# Fitting a minibinder to a prolyl-tRNA synthetase associated domain

A methionine sits on a strand of the target site, in a region of leucines, lysines and arginine-bearing loops. The target is a prolyl-tRNA synthetase associated domain-containing protein from Oceanospirillales, and the binder was a helical miniprotein of 64 residues. Nothing here was measured: every structure was predicted, and every outcome was inferred from those predictions.

Target sequence: MRLDTPPVPSAERVCSDELINLLKLLQPSIRYRHHEPVFTCEQADRHAAGLAGVAAKNLLLKERKGQRYFLLCTDPSQRVDLKGLAALLGCSRLSMASAEELSLLLGTEAGALSLLSLLNDPGHRVEAIVEASLESVPRIQCHPLSNRCTMDVDTQVLWQLLDQRGHIVRWLALP

Starting binder: QKFSAETREEIREYLEEFLEENGAPDEKINLQEVMYYMDKIFKVDEDEIEEVKEIFLELYKELQ

Backbone model:
Amino acid sequence: MRLDTPPVPSAERVCSDELINLLKLLQPSIRYRHHEPVFTCEQADRHAAGLAGVAAKNLLLKERKGQRYFLLCTDPSQRVDLKGLAALLGCSRLSMASAEELSLLLGTEAGALSLLSLLNDPGHRVEAIVEASLESVPRIQCHPLSNRCTMDVDTQVLWQLLDQRGHIVRWLALP
Amino acid sequence: QKFSAETREEIREYLEEFLEENGAPDEKINLQEVMYYMDKIFKVDEDEIEEVKEIFLELYKELQ
Repeated sequence: MRLDTPPVPSAERVCSDELINLLKLLQPSIRYRHHEPVFTCEQADRHAAGLAGVAAKNLLLKERKGQRYFLLCTDPSQRVDLKGLAALLGCSRLSMASAEELSLLLGTEAGALSLLSLLNDPGHRVEAIVEASLESVPRIQCHPLSNRCTMDVDTQVLWQLLDQRGHIVRWLALP
Repeated sequence: QKFSAETREEIREYLEEFLEENGAPDEKINLQEVMYYMDKIFKVDEDEIEEVKEIFLELYKELQ
């Protein structure tokens, strides 16, 4: 399936309302929740109650003393082994990206980060790293550039949106 | 509920690196950012949140 008529040119950044409308166009039966701002995984679970999509957590990581940035999307029930991940990625050491880096690189903020944020990275400054088990799930819960909304995005739609924007997803069985 | 000594040291290392590279003048803003990432990296619960804040405040004072 191809995205025939995106409402926003692919090279430009989108705001949350535009992205929500795009997703409703591409996935007319999309289920979603509007809610109070989400700051923790526990709050995200509460606000996503009733959504059937698979929960995921997203972190913006960077190579310490380097130039590489990574959006990690993975199982929220597991601790993240940053040292093991750095080894798999062939980089020295991973650290947390700042709120300024979230805004600059992805046009987003803490609590609103998801794979959809990559639509705001036309320069491909951020590499997408996704837990391999998520590739084949039917839907993933994603924030559409808003800490106040969670949408059950069909993975077929999600992977196609990222591909259309030139983002290559690297699937890893995370350590 | 409470972190092991090994986990506590790992948390301290990440916080120290974050503040060295990204620290802002505002302690409250730095804490908010740190808590966001700690929740995602270490799966902190309510009891663990206070321990992370304690580690942050100790380290932040040392770096001033």

Each step made two edits to the parent, the best binder so far, which was replaced only when a variant improved on it.

## Step 1: Binder positions 18 and 42

Phe18 to Leu with Phe42 to Tyr gave a large predicted loss. In the parent, Phe18 on helix 1 rested against the target's Met96, and Phe42 on helix 2 against its Arg79. Leucine offers less surface than phenylalanine, and tyrosine adds a hydroxyl needing room and a partner. The variant could not be placed reliably, so its contacts were unknown.

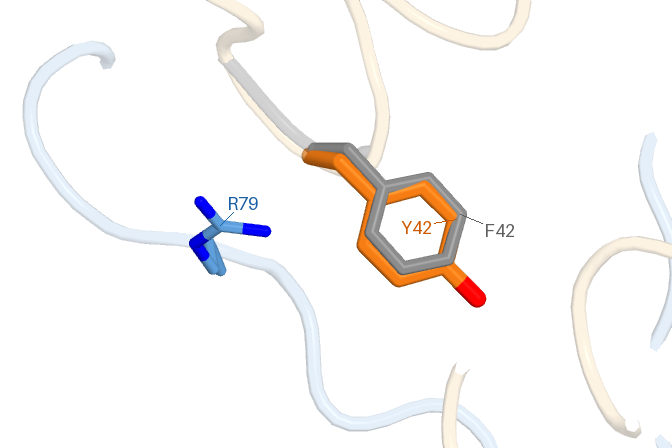
Phe42 to Tyr beside target Arg79, with the old side chain gray, the new one orange and target residues blue. Each close-up shows one of several predicted models, with close polar atoms joined by dashes; a bond that most other predictions lack is treated as absent in the text.

## Step 2: Binder positions 13 and 41

Glu13 to Gly and Ile41 to Met were together expected to hurt. Glu13 had formed a salt bridge with target Arg93. Ile41 had nestled against the target's Leu59, Leu82 and Met96, with a backbone-to-backbone hydrogen bond to its Val80. Glycine removes the charge and weakens helices, while methionine is longer and more flexible than isoleucine. No dependable pose emerged to show which mattered.

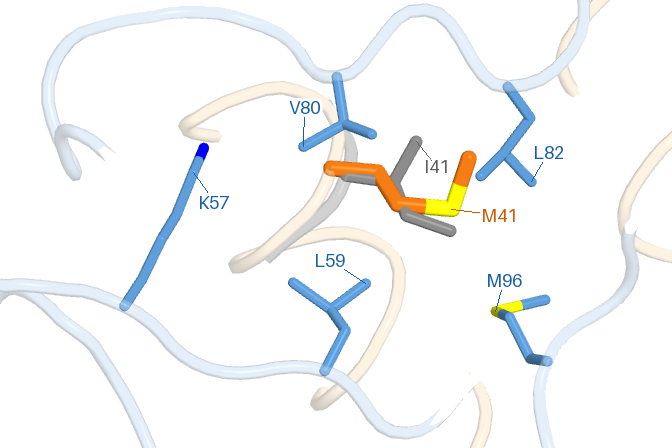
Ile41 to Met among target Leu59, Val80, Leu82 and Met96.

## Step 3: Binder positions 41 and 43

Combining Ile41 to Tyr with Lys43 to Tyr brought a large predicted loss and an uncertain pose. Lys43, in the loop after helix 2, had touched target Ser77. A bulky ring with a polar tip may have been a poor match for the hydrophobic space around Ile41, although the loop edit could also have contributed.

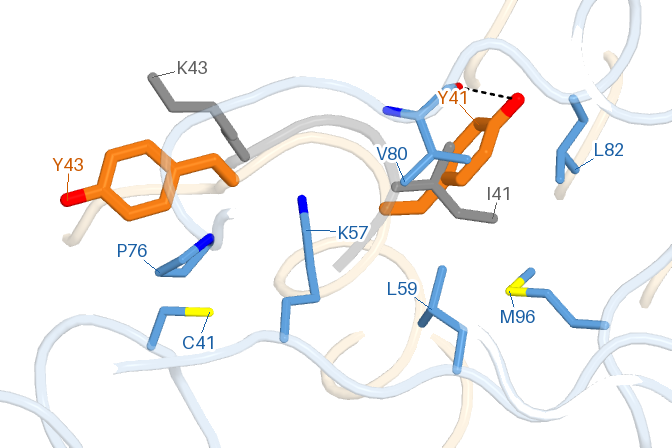
Ile41 to Tyr and Lys43 to Tyr near target Leu59, Pro76, Val80 and Leu82.

## Step 4: Binder positions 20 and 36

Glu20 to Leu and Tyr36 to His produced a predicted loss. Glu20 had paired with target Arg64, a salt bridge that leucine cannot make. Tyr36 had lain against the target's Ala110 and Gly111, where a broad ring can approach the backbone closely. The smaller, more polar histidine might cover that patch less well, but the variant's placement was too doubtful to tell.

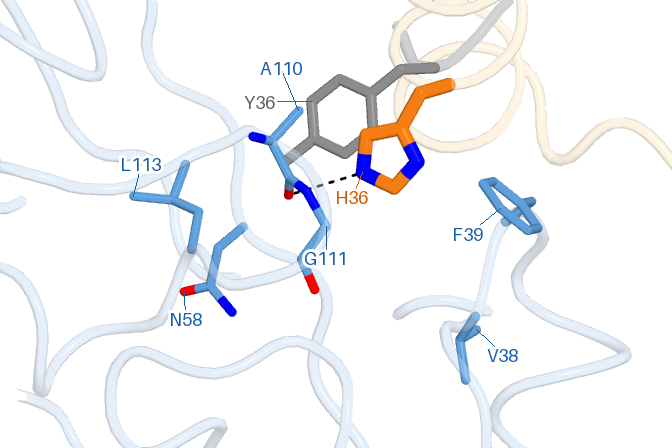
Tyr36 to His near target Asn58, Ala110 and Gly111.

## Step 5: Binder positions 13 and 17

Glu13 to Asp, alongside Glu17 to Lys, was expected to hurt badly. These residues lay one turn apart on helix 1, both pairing with target Arg93, while Glu17 also bridged to target Arg64. Aspartate shortened one acid and lysine reversed the other's charge. Repulsion from the arginines was a plausible contributor, though no reliable complex was obtained.

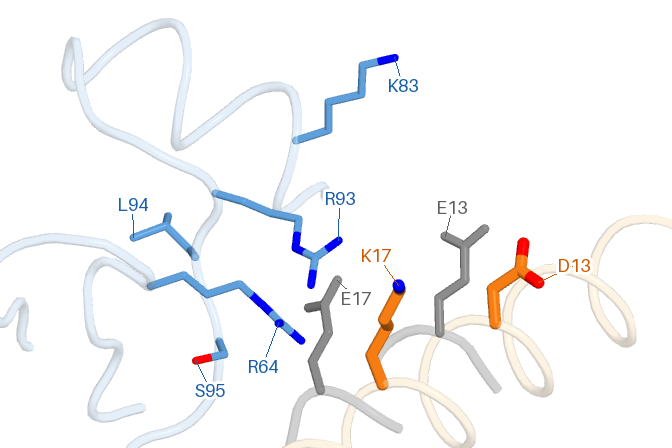
Glu13 to Asp and Glu17 to Lys near target Arg64 and Arg93.

## Step 6: Binder positions 20 and 21

With Glu20 to Ala and Glu21 to Gln, the result was a predicted loss. Both glutamates had formed salt bridges with target Arg64, and Glu21 had also reached the target's Lys62 and Ser95. Glutamine can still hydrogen-bond, but the pair of edits stripped negative charge from beside a basic patch. That may explain why the variant found no convincing position.

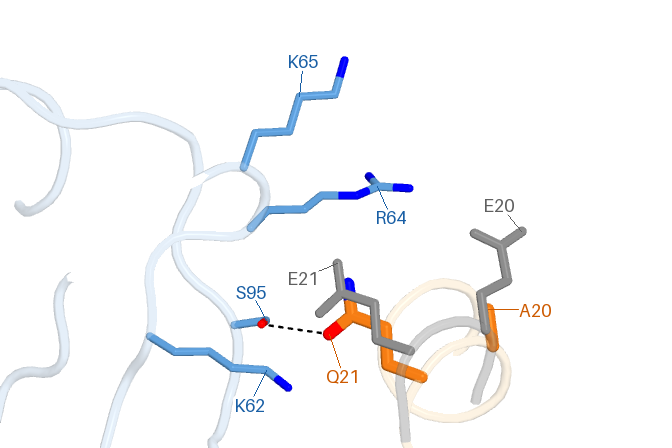
Glu20 to Ala and Glu21 to Gln near target Lys62, Arg64 and Ser95.

## Step 7: Binder positions 13 and 17

Glu13 to Ala plus Glu17 to Asn led to a large predicted loss, with the pose unresolved. Neither replacement could keep the parent's salt bridges to target Arg93 and Arg64. Unlike step 5, this variant introduced no positive charge, suggesting that losing the long acidic side chains was costly even without repulsion.

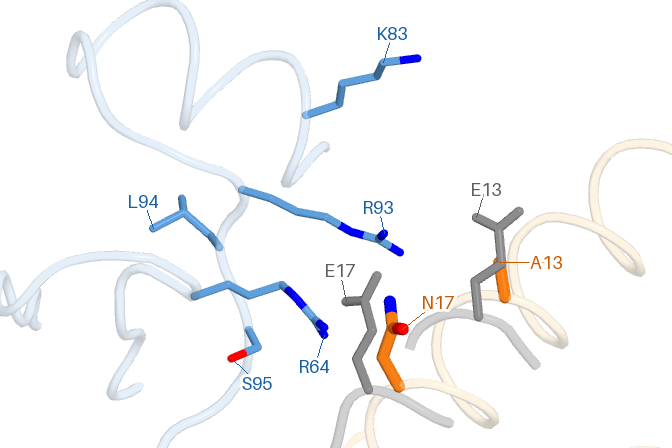
Glu13 to Ala and Glu17 to Asn near target Arg64 and Arg93.

## Step 8: Binder positions 18 and 21

Phe18 to Leu and Glu21 to Phe were expected to hurt severely. The first edit shrank the side chain facing target Met96. The second put a nonpolar ring where an acid had met the target's Lys62, Arg64 and Ser95. Either could have disturbed helix 1's fit, and no trustworthy pose was available to separate them.

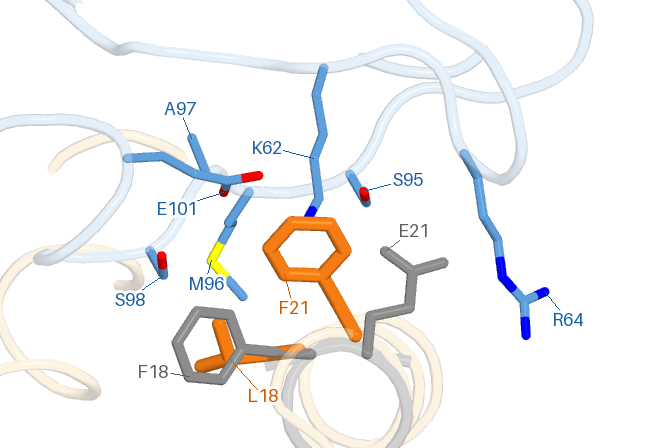
Phe18 to Leu and Glu21 to Phe, laid onto the parent's pose, near target Lys62, Arg64 and Met96.

## Step 9: Binder positions 10 and 42

A variant carrying Glu10 to Lys and Phe42 to Tyr showed a large predicted loss. Both original residues had engaged target Arg79, the glutamate through charge and the phenylalanine through close contact. Lysine might repel that arginine, while tyrosine altered the neighboring ring. The variant's placement remained unclear.

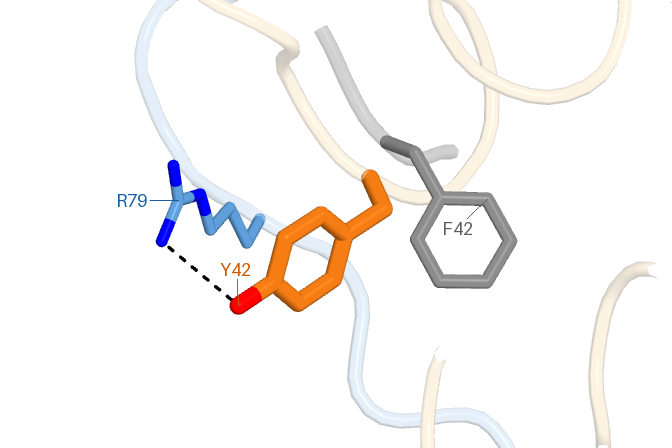
Phe42 to Tyr next to target Arg79.

## Step 10: Binder positions 40 and 41

Pairing Lys40 to Tyr with Ile41 to Val gave a predicted loss and no credible pose. Lys40, near the end of helix 2, had lain along the target's Lys57 and Leu59, hydrogen-bonding to its Lys57 and to the backbone of its Asn58. Tyrosine may have crowded this strand, while valine may have underfilled isoleucine's space.

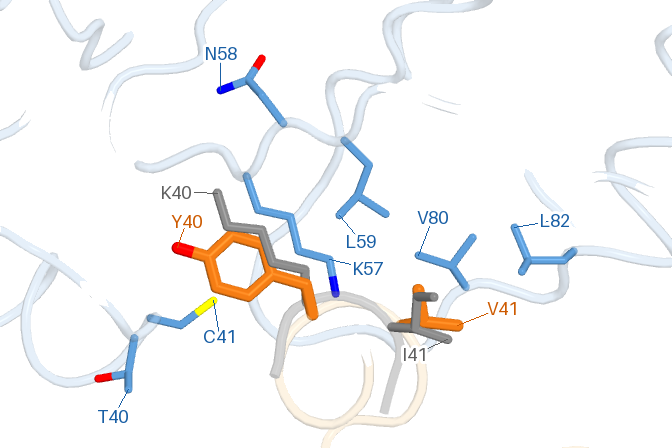
Lys40 to Tyr and Ile41 to Val near target Lys57, Asn58, Leu59 and Leu82.

## Step 11: Binder positions 38 and 42

Met38 to Phe with Phe42 to Tyr was expected to hurt greatly. Met38 had leaned on target Met96, and a rigid ring may adapt less easily there. The pose was again unreliable. Tyr42 had now appeared in three heavy predicted losses, making it suspect, but always beside another edit.

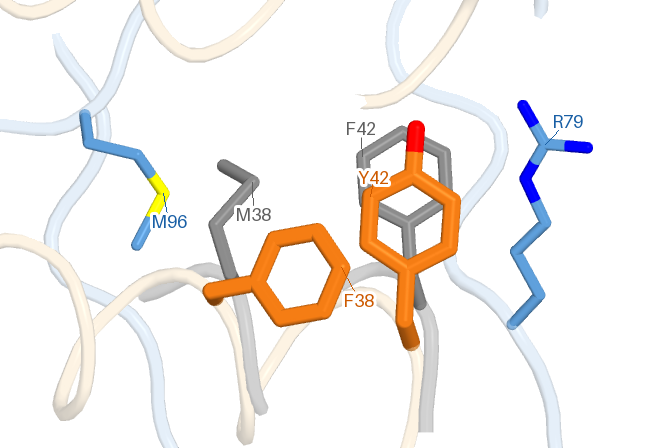
Met38 to Phe and Phe42 to Tyr near target Met96 and Arg79.

## Step 12: Binder positions 14 and 40

Tyr14 to Leu and Lys40 to Gly yielded a large predicted gain, and both were carried forward. Leu14 kept the tyrosine's contact with target Leu82 and also reached target Met96. Gly40 retained the backbone hydrogen bond to target Lys57, while the binder's Tyr36 took over the lysine's contacts with target Leu59 and the backbone of target Asn58.

On helix 1, Thr7 gained a hydrogen bond to target Arg79. Glu21 lost its links to target Arg64 and Ser95, and Asn22 its bond to target Lys62. Removing bulk and positive charge beside target Lys57 may have let helix 2 settle better, but the credit could not be divided between the edits.

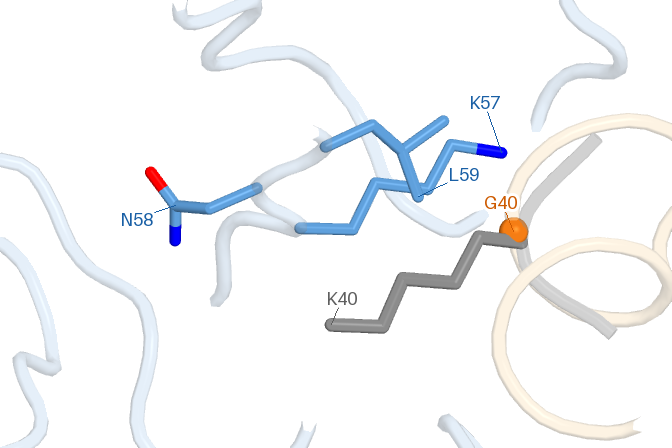
Lys40 to Gly beside target Lys57, Asn58 and Leu59.

## Step 13: Binder positions 18 and 41

Phe18 to Leu and Ile41 to Phe caused a large predicted loss, leaving no dependable pose. In the new parent, Phe18 touched the target's Met96 and Ser98, and Ile41 met its Leu82 and Val80. Both replacements were hydrophobic, so shape probably mattered. Every variant with Leu18 or without Ile41 had now fared worse, although none isolated either change.

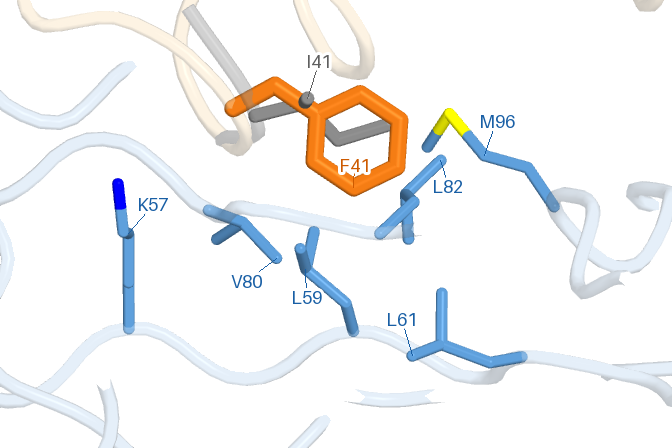
Ile41 to Phe among target Leu59, Val80, Leu82 and Met96.

## Step 14: Binder positions 37 and 43

Tyr37 to Asn with Lys43 to Ala left predicted binding about unchanged, so the parent stayed. Tyr37 had contacted the target's Leu59, Leu60, Met96 and Ala97, hydrogen-bonding to the backbone at Leu60 and Ala97. Asn37 kept only the contact with target Met96, and Ala43 left target Ser77, just grazing target Lys57.

The binder's Thr7, Glu33 and Tyr36 also lost hydrogen bonds. New contacts from its Met38 and Ile41 to target Met96, and from its Phe3 to target Arg79, may have compensated.

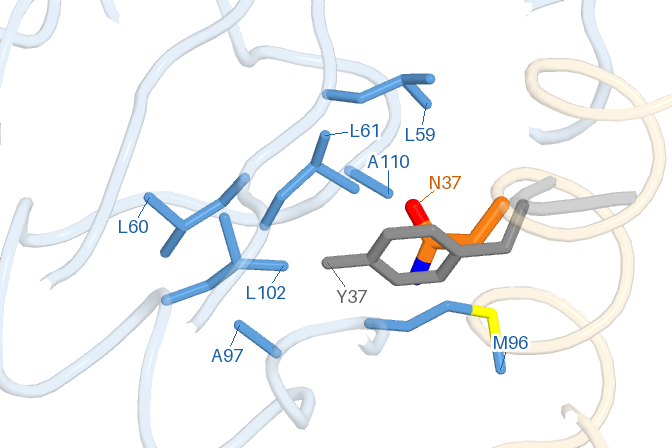
Tyr37 to Asn near target Leu59, Leu60, Met96 and Ala97.

## Step 15: Binder positions 21 and 33

Glu21 to Gln and Glu33 to Asn made little predicted difference and were not kept. Gln21 exchanged a salt bridge with target Lys62 for hydrogen bonds to that lysine and the backbone of target Arg64. It also removed a like charge near target Glu101, perhaps balancing the trade. On helix 2, Asn33 bonded to the backbone of target Ala97 instead of Ala99. This tolerance cast suspicion on Ala20 in step 6, though the parent differed.

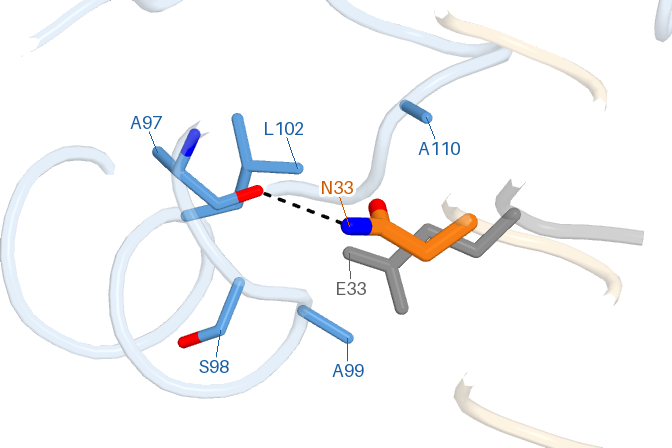
Glu33 to Asn near target Ala97, Ser98 and Ala99.

## Step 16: Binder positions 33 and 44

Glu33 to Val together with Val44 to Leu was expected to help, and the variant became the parent. Val33 stayed against target Ala99 without the glutamate's hydrogen bond, and a small nonpolar side chain plausibly suited that alanine. Loop position 44 had no persistent target contact before or after, though an indirect effect remained possible. The binder's Met38 regained target Met96 as its Leu14 lost it, and its Thr7 released target Arg79. These shifts did not clearly explain the gain.

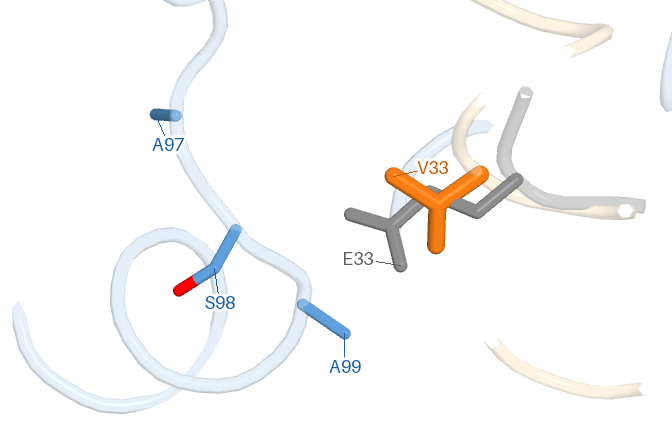
Glu33 to Val beside target Ala97, Ser98 and Ala99.

## Step 17: Binder positions 9 and 14

Glu9 to Lys and Leu14 to Glu resulted in a predicted loss. Neither residue at position 9 held a steady contact with the target. Glu14 still touched target Leu82 and even added a salt bridge to target Arg93. Placing a charge against leucine may have cost more than the bridge returned, although Lys9 could also have affected helix 1.

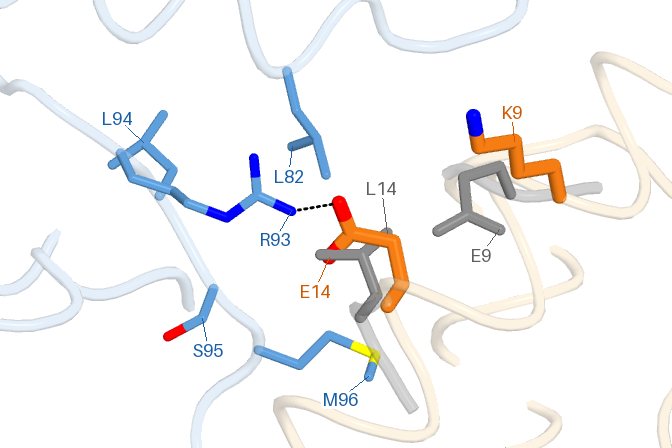
Glu9 to Lys and Leu14 to Glu, with target Leu82, Arg93 and Met96.

## Step 18: Binder positions 43 and 45

Lys43 to Ala plus Asp45 to Lys was predicted to be roughly neutral, and neither was retained. Ala43 only brushed the target loop from Pro76 to Arg79, where lysine had rested on target Ser77. Position 45 made no lasting target contact either way. The binder's Thr7 and Glu10 picked up target Arg79, and its Ile41 reached target Met96, without a net benefit.

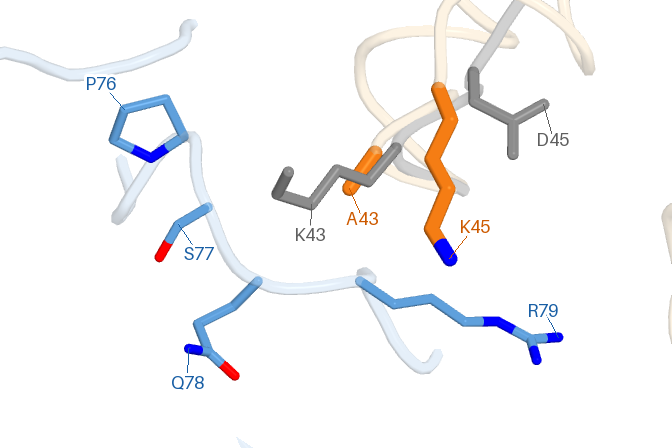
Lys43 to Ala and Asp45 to Lys, with target Pro76, Ser77, Gln78 and Arg79.

## What the predictions favored

The best design came from step 16 and carried Tyr14 to Leu, Glu33 to Val, Lys40 to Gly and Val44 to Leu. It had a confidently modelled interface and a large predicted gain over the start.

Final binder: QKFSAETREEIRELLEEFLEENGAPDEKINLQVVMYYMDGIFKLDEDEIEEVKEIFLELYKELQ

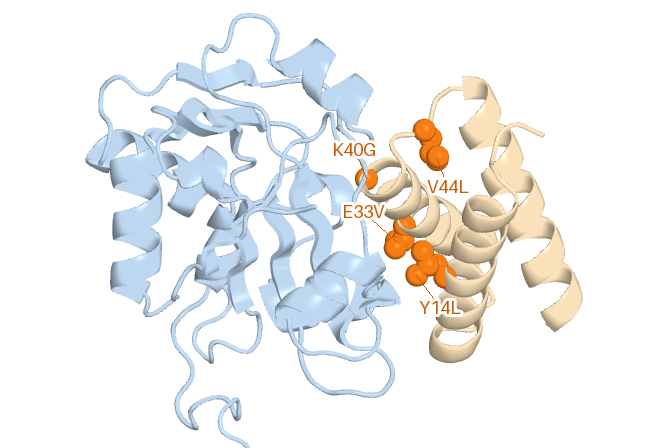
The final complex, with the target pale blue, the binder pale orange and side chains differing from the start as orange spheres.

The predictions favored a closely fitted hydrophobic center, with binder Phe18 and Met38 on target Met96, and Leu14 and Ile41 on target Leu82. Along helix 2, they favored valine at 33 against target Ala99, tyrosine at 36 over target Ala110 and Gly111, and glycine at 40 beside target Lys57. Binder residues 40 and 41 held the target through their own backbones, while Asp39 bonded to the backbone of target Cys41.

Around this center, the models preferred glutamates at binder positions 13, 17 and 20, facing target Arg93 and Arg64. Positions 21 and 43 were more forgiving, as was 37 despite its extensive contacts. Because all edits came in pairs, the cautions are provisional: the predictions argued against removing those acids, reshaping Phe18 or Ile41, putting tyrosine at 40 or 42, or placing a charge at 14.